Q: What is the target?

A: An acylphosphatase from Microbacterium, possibly one domain of it. The binder is an antibody Fv.

Q: Here are the starting sequences.

Target: MRRVRVVVEGVVQGVGFRWSTARQAERRDVVGWVRNAGADRVEAELEGGSDAVDAVVDWMRQGPTGSRVDDIAIEEIAPTGATAFELRPSV

Starting design: VH: QVQLQESGPGLVQPSQSLSITCTVSGFSLTRAEMHWVRQSPGKGLEWLGVILKAGIPGYNAAFISRLSISKDNSKSQVFFKMNSLQTNDTAIYFCVRFQFIGEYSSYWGQGTLVTVSA VL: DVLMTQTPLSLPVSLGDQASISCRSSQTLLQGNGETYLEWYLQKPGQSPKLLIYKVSNRYSGVPDRFSGSGSGTDFTLKISRVEAADLGVYYCFQDSEHPPTFGGGTKLEIK

Structure prediction before any mutation:
């Protein structure tokens, strides 16, 4: 099991980014969470099999129709044993 | 065996609300996203919305102001509620399990006819 | 939303004929990962739709090999090499490459 912290920056809010990330994660049995941060960021933590986590990250590089991802930062972190994917409140 | 069964009111008057319950068996709602589709003579098949494994709903934009989807995993039930019905909402309403991970499958309930008439 | 246009609306055939049904999307269904989530369904009278073909060309379990799907981008075709009575009904294409999922208008396969 592998876990990453992901931050995407750009035109990534108000475009369905969080919902779409949740669906992409669920399709691949990836758990964790996603939220809006500030005015121009989406943050997530993704936990699952290494290939599955990579697939969700690769999707997040593009984002949904209507988004523009200008930058992405990825950090390896310790798995937590999470069991579900959540939408979290904005910060 | 996977089974889906819709239960709805049959007849609804204009401006009233519609509630349909989809009861499933043969799988856990924690392992499937559940979709709603309707079929009418004039418009054919229309996708209405989905509820994800974690209980996060998504809606067709044309219905988002009046549609609510929720579920109770422990009862194996998915709930569909649509407000402000009009006569053009007359249709057969289906709950559907689409499977996109592992072996592809598609399971549909038998559908429930909802007629909107004064 | 992606518009799915099916032709023809009605396809009269004799049993044993080859049948061909077209589905065109208003934008490409090819995803960045190389996948195309285009499906074909058959709905017989009084029944719910049943999956025939997924991801353009893959036959669902139990579907006879006389059914074949093909196409790419915006243009897709379902072919039936020898129509049998069990094949009569309405065929729908369906896409989930671009959210929201959308259906074609249907093609009724019926006896001349």
């Amino acid at each position: 099991m592998r876990r990453v912290r992901v931050v995407v920056e750009g035109v990534v809010q108000g475009v369905g980014f969080r919902w779409s990330t949740a669906r992409q994660a669920e399709r691949r049995d990836v758990v964790g969470w996603v939220r809006n941060a500030g005015a121009d960021r989406v943050e997530a933590e993704l936990e699952g099999g290494s290939d599955a986590v990579d697939a969700v990250v690769d999707w997040m590089r593009q984002g949904p129709t209507g988004s523009r991802v200008d930058d992405i930062a990825i950090e390896e972190i310790a798995p937590t044993g999470a069991t579900a994917f959540e939408l979290r409140p904005s910060v | 065996q996977v089974q889906l069964q819709e239960s709805g009111p049959g007849l609804v008057q204009p401006s009233q609300s519609l509630s349909i319950t989809c009861t499933v068996s043969g799988f856990s709602l924690t392992r499937a996203e559940m979709h709603w589709v309707r079929q009418s003579p004039g418009k054919g098949l229309e996708w209405l919305g989905v509820i994800l494994k974690a209980g996060i709903p998504g809606y067709n934009a044309a219905f988002i102001s009046r549609l609510s989807i929720s579920k109770d995993n422990s009862k194996s039930q998915v709930f569909f509620k649509m407000n402000s019905l009009q006569t053009n909402d007359t249709a057969i309403y289906f709950c559907v399990r689409f499977q996109f991970i592992g072996e592809y499958s598609s399971y549909w309930g038998q559908g429930t006819l909802v007629t909107v008439s004064a | 939303d992606v518009l799915m246009t099916q032709t023809p609306l009605s396809l009269p055939v004799s049993l044993g004929d080859q049948a061909s049904i077209s589905c065109r999307s208003s934008q490409t269904l090819l995803q960045g990962n190389g996948e195309t989530y285009l499906e074909w369904y058959l709905q017989k009278p009084g029944q719910s739709p049943k999956l025939l073909i997924y991801k353009v060309s893959n036959r669902y379990s139990g579907v006879p090999d006389r059914f074949s799907g093909s196409g790419s981008g915006t243009d897709f075709t379902l072919k039936i090499s020898r129509v049998e009575a069990a094949d009569l009904g309405v065929y729908y294409c369906f896409q989930d490459s671009e959210h929201p999922p959308t259906f074609g208008g249907g093609t009724k396969l019926e006896i001349k």

Where does the antibody sit?

A: Mainly on the target helix carrying W19, R23, E26 and R27, and on nearby loops. Numbering is sequential along each chain, rather than following an antibody scheme. Every structure and effect on binding described here is computed, not measured.

Q: The first trial is heavy-chain H35->K/L52->I. H35 grazes target R23, while L52 lies against W19, A22, R23 and E26. What happens?

A: The pair is predicted to be tolerated, without a gain, so the starting design stays. I52 keeps leucine's contacts, as suits a similar hydrophobic side chain, while K35 puts positive charge near R23.

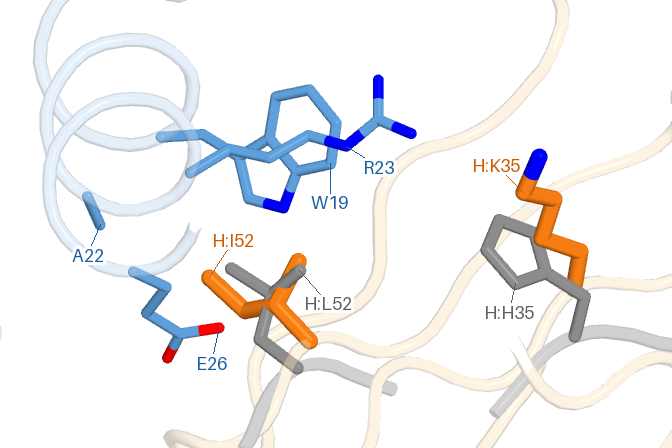
Heavy-chain L52->I/H35->K beside target W19, A22, R23 and E26, with old side chains gray, new ones orange and target residues blue. Here and below, any dashes link polar atoms that lie close in one sampled model; a bond that most other predictions lack is treated as absent in the text.

Q: Heavy-chain E33 forms a salt bridge with target R23 and sits near the like-charged E26. What about E33->D?

A: It is expected to hurt. The bridge disappears, the like charge remains and the antibody shifts. Aspartate is probably too short to reach R23.

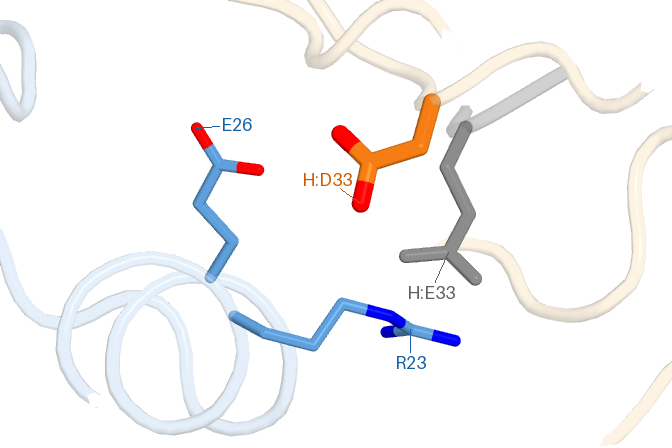
Heavy-chain E33->D with target R23 and E26.

Q: Next is heavy-chain G58->I with light-chain D96->E. G58 brushes target W19, and D96 makes a salt bridge with R23.

A: This is expected to be a far weaker binder, with no reliable placement on the target. Added bulk at the glycine or a longer acid might disturb the fit, but the effects cannot be separated.

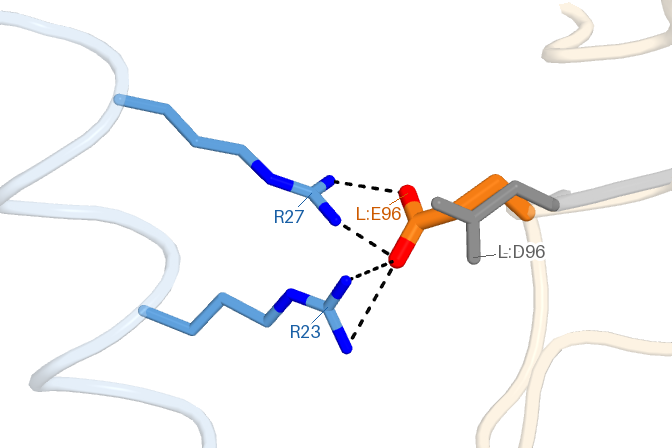
Light-chain D96->E with target R23 and R27.

Q: And heavy-chain L52->E with light-chain Y37->Q? L52 rests on the target helix, and Y37 only skims R27.

A: The combination is predicted to be severely damaging, and its position on the target is uncertain. An acid between W19 and E26 is a plausible cause, though Y37->Q may contribute.

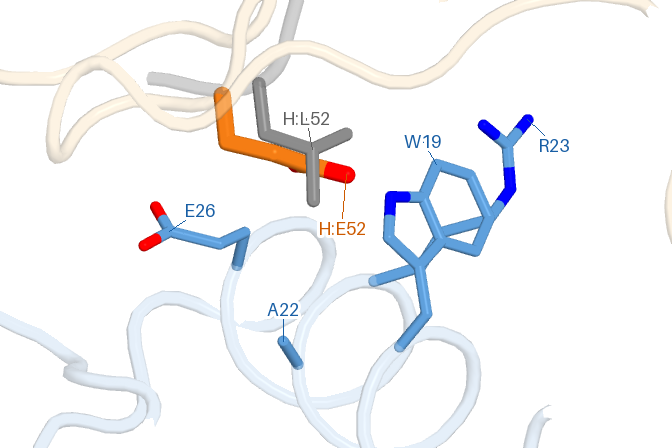
Heavy-chain L52->E with target W19, A22, R23 and E26.

Q: Now heavy-chain H35->F/I56->T/G58->P with light-chain D96->S. H35 and G58 lightly touch target R23 and W19 respectively, I56 meets L87, and D96 pairs with R23.

A: Together they are expected to hurt badly, leaving no dependable binding arrangement. Serine cannot form the salt bridge and proline restricts the backbone, so several causes are possible.

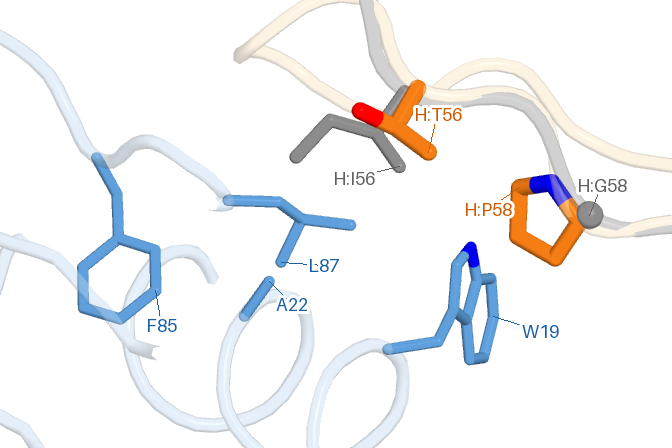
Heavy-chain I56->T/G58->P, laid onto the earlier design's pose, with target W19, A22, F85 and L87.

Q: What of heavy-chain L52->V/P57->W/G58->Y with light-chain N33->D? L52 lies on the target helix, P57's backbone hydrogen-bonds to W19, G58 brushes W19, and N33 grazes R28.

A: A weaker binder is expected. The antibody shifts: Y58 reaches L87, and D33 pairs with R28 and touches W59, but V52 and W57 make no lasting contact. Heavy-chain K53 trades its hydrogen bonds with E26 for a salt bridge. The gains apparently do not repay the losses along the helix.

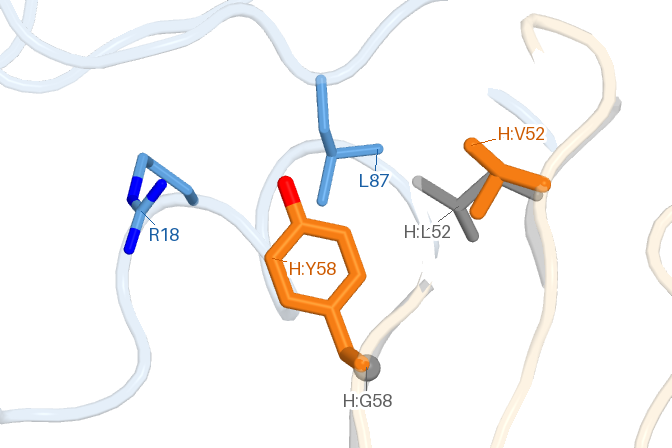
Heavy-chain L52->V/G58->Y with target R18 and L87, the old binder laid onto the new pose.

Q: Consider heavy-chain V50->A/P57->T/F100->Y/I101->V. V50 and P57 contact target W19, F100 skims R27, and I101 leans on R27 and R28.

A: The set is predicted to be advantageous and becomes the best design so far. A50 still meets W19, T57 only brushes it, and Y100 and V101 lie against R27. Light-chain G32 and E98 gain hydrogen bonds to Q62 and T65, respectively. The antibody may seat better, but this trial cannot credit any one mutation.

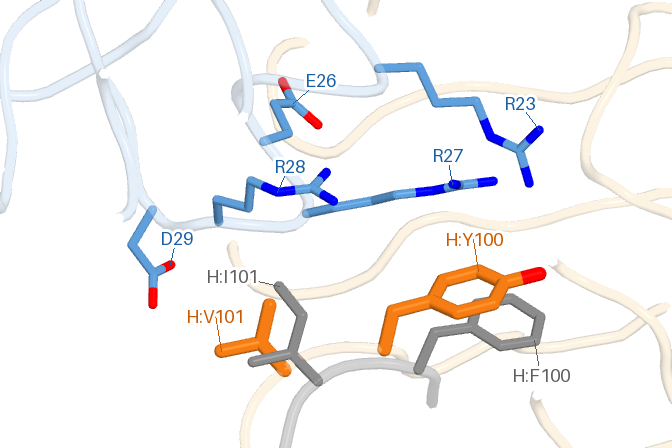
Heavy-chain I101->V/F100->Y with target R23, E26, R27, R28 and D29.

Q: On that design, what does heavy-chain A54->S/S106->A do? A54's backbone hydrogen-bonds to target E26, and S106 has no regular target contact.

A: It is expected to help, and both mutations are carried forward. S54 hydrogen-bonds to E26 through its side chain, while A106 stays off the target. A hydroxyl suits a carboxylate, though an indirect effect of A106 remains possible.

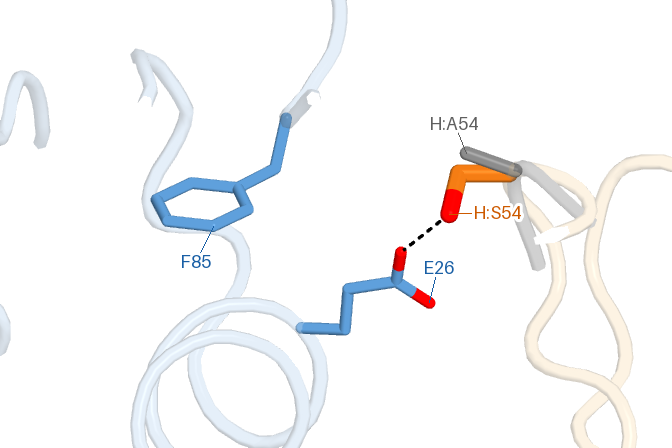
Heavy-chain A54->S with target E26 and F85.

Q: Next, heavy-chain A50->S/Y100->H with light-chain L30->Q/Y37->R. A50 touches target W19 and L30 grazes Q62. Both tyrosines now rest on R27, with Y100 hydrogen-bonding to R23 and Y37 to R28.

A: These are predicted to be damaging. Both tyrosine hydrogen bonds vanish, contact with W19 loosens, and Q30 still only grazes Q62. R37 brings positive charge beside R27 and R28, so repulsion may add to the loss.

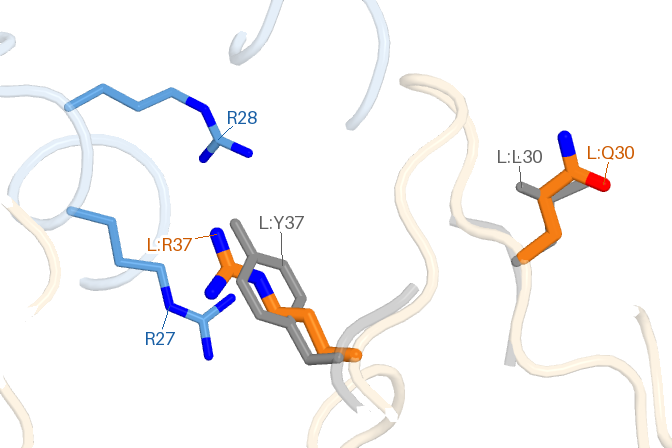
Light-chain Y37->R/L30->Q with target R27 and R28.

Q: How about heavy-chain E33->D/L52->W/K53->R/I56->F? E33 pairs with target R23, L52 lies on the helix, K53 holds E26 and D29, and I56 touches W19, E86 and L87.

A: The result is expected to be a much weaker binder. D33 again loses the salt bridge, R53 disengages, W52 loses A22 and F56 loses E86. Heavy-chain S54 also releases E26. The larger side chains may crowd this loop, compounding the cost of the shorter acid.

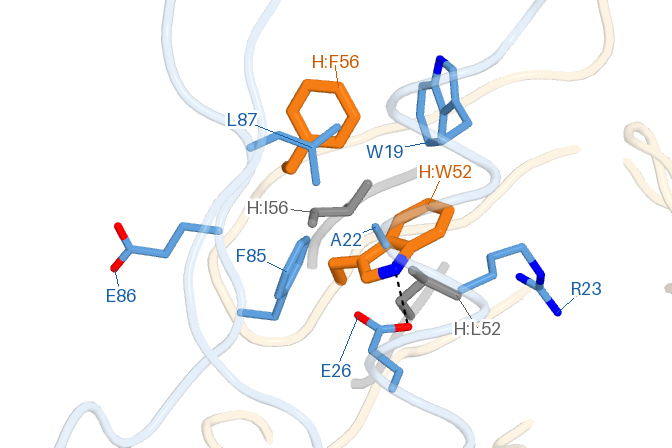
Heavy-chain L52->W/I56->F with target W19, A22, R23, E26, F85, E86 and L87.

Q: Heavy-chain A50 sits against target W19. What if A50->V restores the original residue?

A: That is expected to hurt. Valine still touches W19, but heavy-chain L52 loses A22, and I56 loses W19 and E86. Alanine probably leaves its neighbours room to settle against the target.

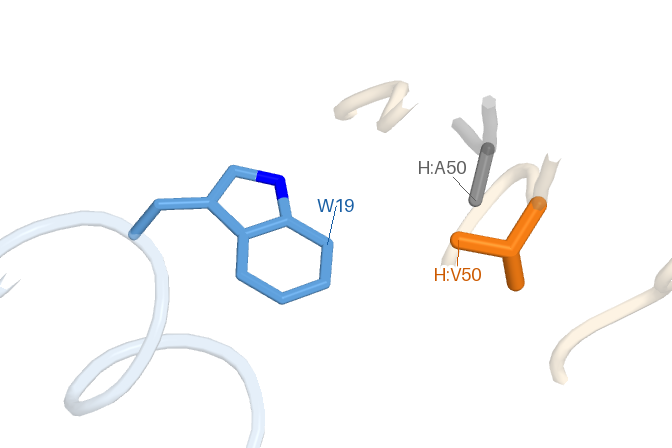
Heavy-chain A50->V with target W19.

Q: And heavy-chain I56->F alone, where isoleucine contacts target W19, E86 and L87?

A: It is predicted to be tolerated, and the best design so far keeps I56. The ring retains W19 and L87 and exchanges E86 for R18, which suggests room for either hydrophobic shape.

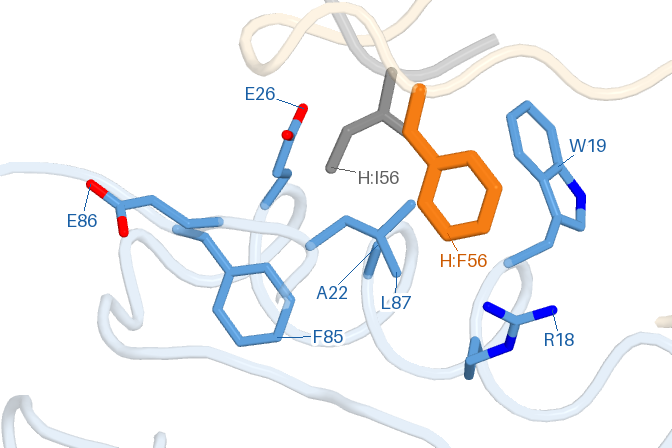
Heavy-chain I56->F with target R18, W19, A22, E26, F85, E86 and L87.

Q: Heavy-chain F98, in CDR-H3, has no persistent contact with the target. What does F98->Y do?

A: It is expected to give a stronger binder and is carried forward. Y98 makes no persistent contact either, so the contacts do not explain the gain.

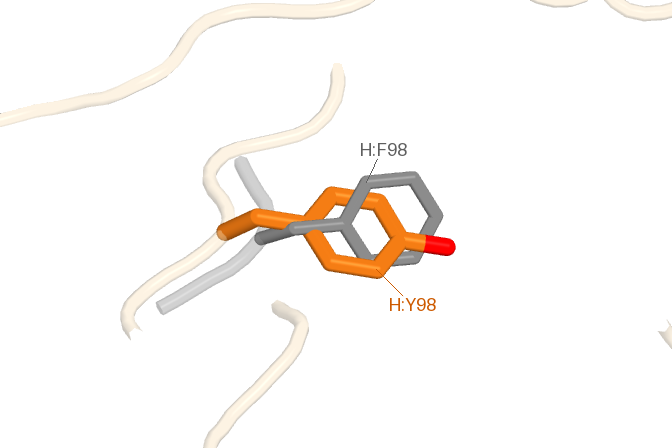
Heavy-chain F98->Y, with no target residue close enough to be drawn.

Q: What about heavy-chain Y100->L? The tyrosine hydrogen-bonds to target R23 and lies along R27.

A: The mutation is predicted to be damaging. Leucine keeps the R27 contact but cannot bond to R23, and light-chain N33 loses its hydrogen bond to A55. Tyrosine's hydroxyl and reach probably both matter.

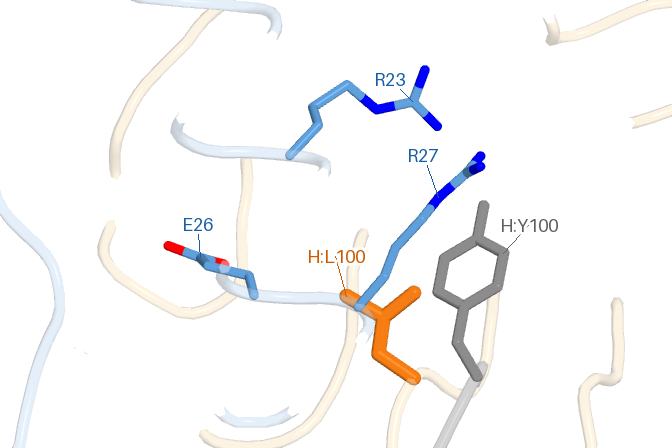
Heavy-chain Y100->L with target R23, E26 and R27.

Q: Then heavy-chain L52->R/G58->S with light-chain Q31->H/D96->E. L52 rests on the target helix and G58 brushes W19. Q31 hydrogen-bonds to Q24 and touches W59, while D96 pairs with R23 and R27.

A: This is expected to hurt greatly, and no trustworthy placement emerges. Arginine at position 52 could repel R23, but any of the mutations might contribute.

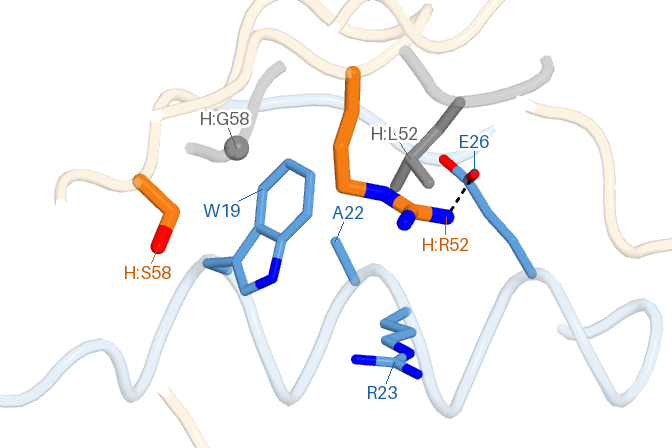
Heavy-chain L52->R/G58->S with target W19, A22, R23 and E26.

Q: Which design is best overall?

A: The one carrying heavy-chain V50->A/A54->S/P57->T/F98->Y/F100->Y/I101->V/S106->A, with the light chain unchanged. It is expected to be a far stronger binder than the start, and its interface is predicted with confidence.

Final design: VH: QVQLQESGPGLVQPSQSLSITCTVSGFSLTRAEMHWVRQSPGKGLEWLGAILKSGITGYNAAFISRLSISKDNSKSQVFFKMNSLQTNDTAIYFCVRYQYVGEYSAYWGQGTLVTVSA VL: DVLMTQTPLSLPVSLGDQASISCRSSQTLLQGNGETYLEWYLQKPGQSPKLLIYKVSNRYSGVPDRFSGSGSGTDFTLKISRVEAADLGVYYCFQDSEHPPTFGGGTKLEIK

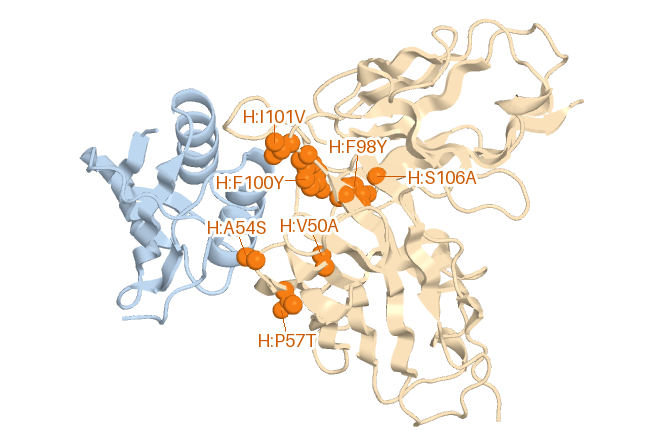
The whole final complex, with the target pale blue, the binder pale orange and side chains that differ from the start as orange spheres.

Q: What does this target want from a binder?

A: The predictions favor acids and tyrosines around its arginines. Heavy-chain E33 pairs with R23, light-chain D96 pairs with R23 and R27, and heavy-chain Y100 and light-chain Y37 flank R27.

Around target W19, they favor a small alanine at heavy-chain 50, a medium hydrophobic residue at 52, and isoleucine or phenylalanine at 56. Heavy-chain K53 and S54 supply hydrogen bonds to E26, and tyrosine is preferred at heavy-chain 98. Polar light-chain residues, including Q31, N33 and E98, extend the interface to Q24, A55 and T65.

They argue against shortening heavy-chain E33, enlarging A50 or replacing Y100 with leucine. Charge at heavy-chain 52, replacement of heavy-chain G58 or light-chain D96, and arginine at light-chain 37 also look unfavorable, though each appears only alongside other mutations.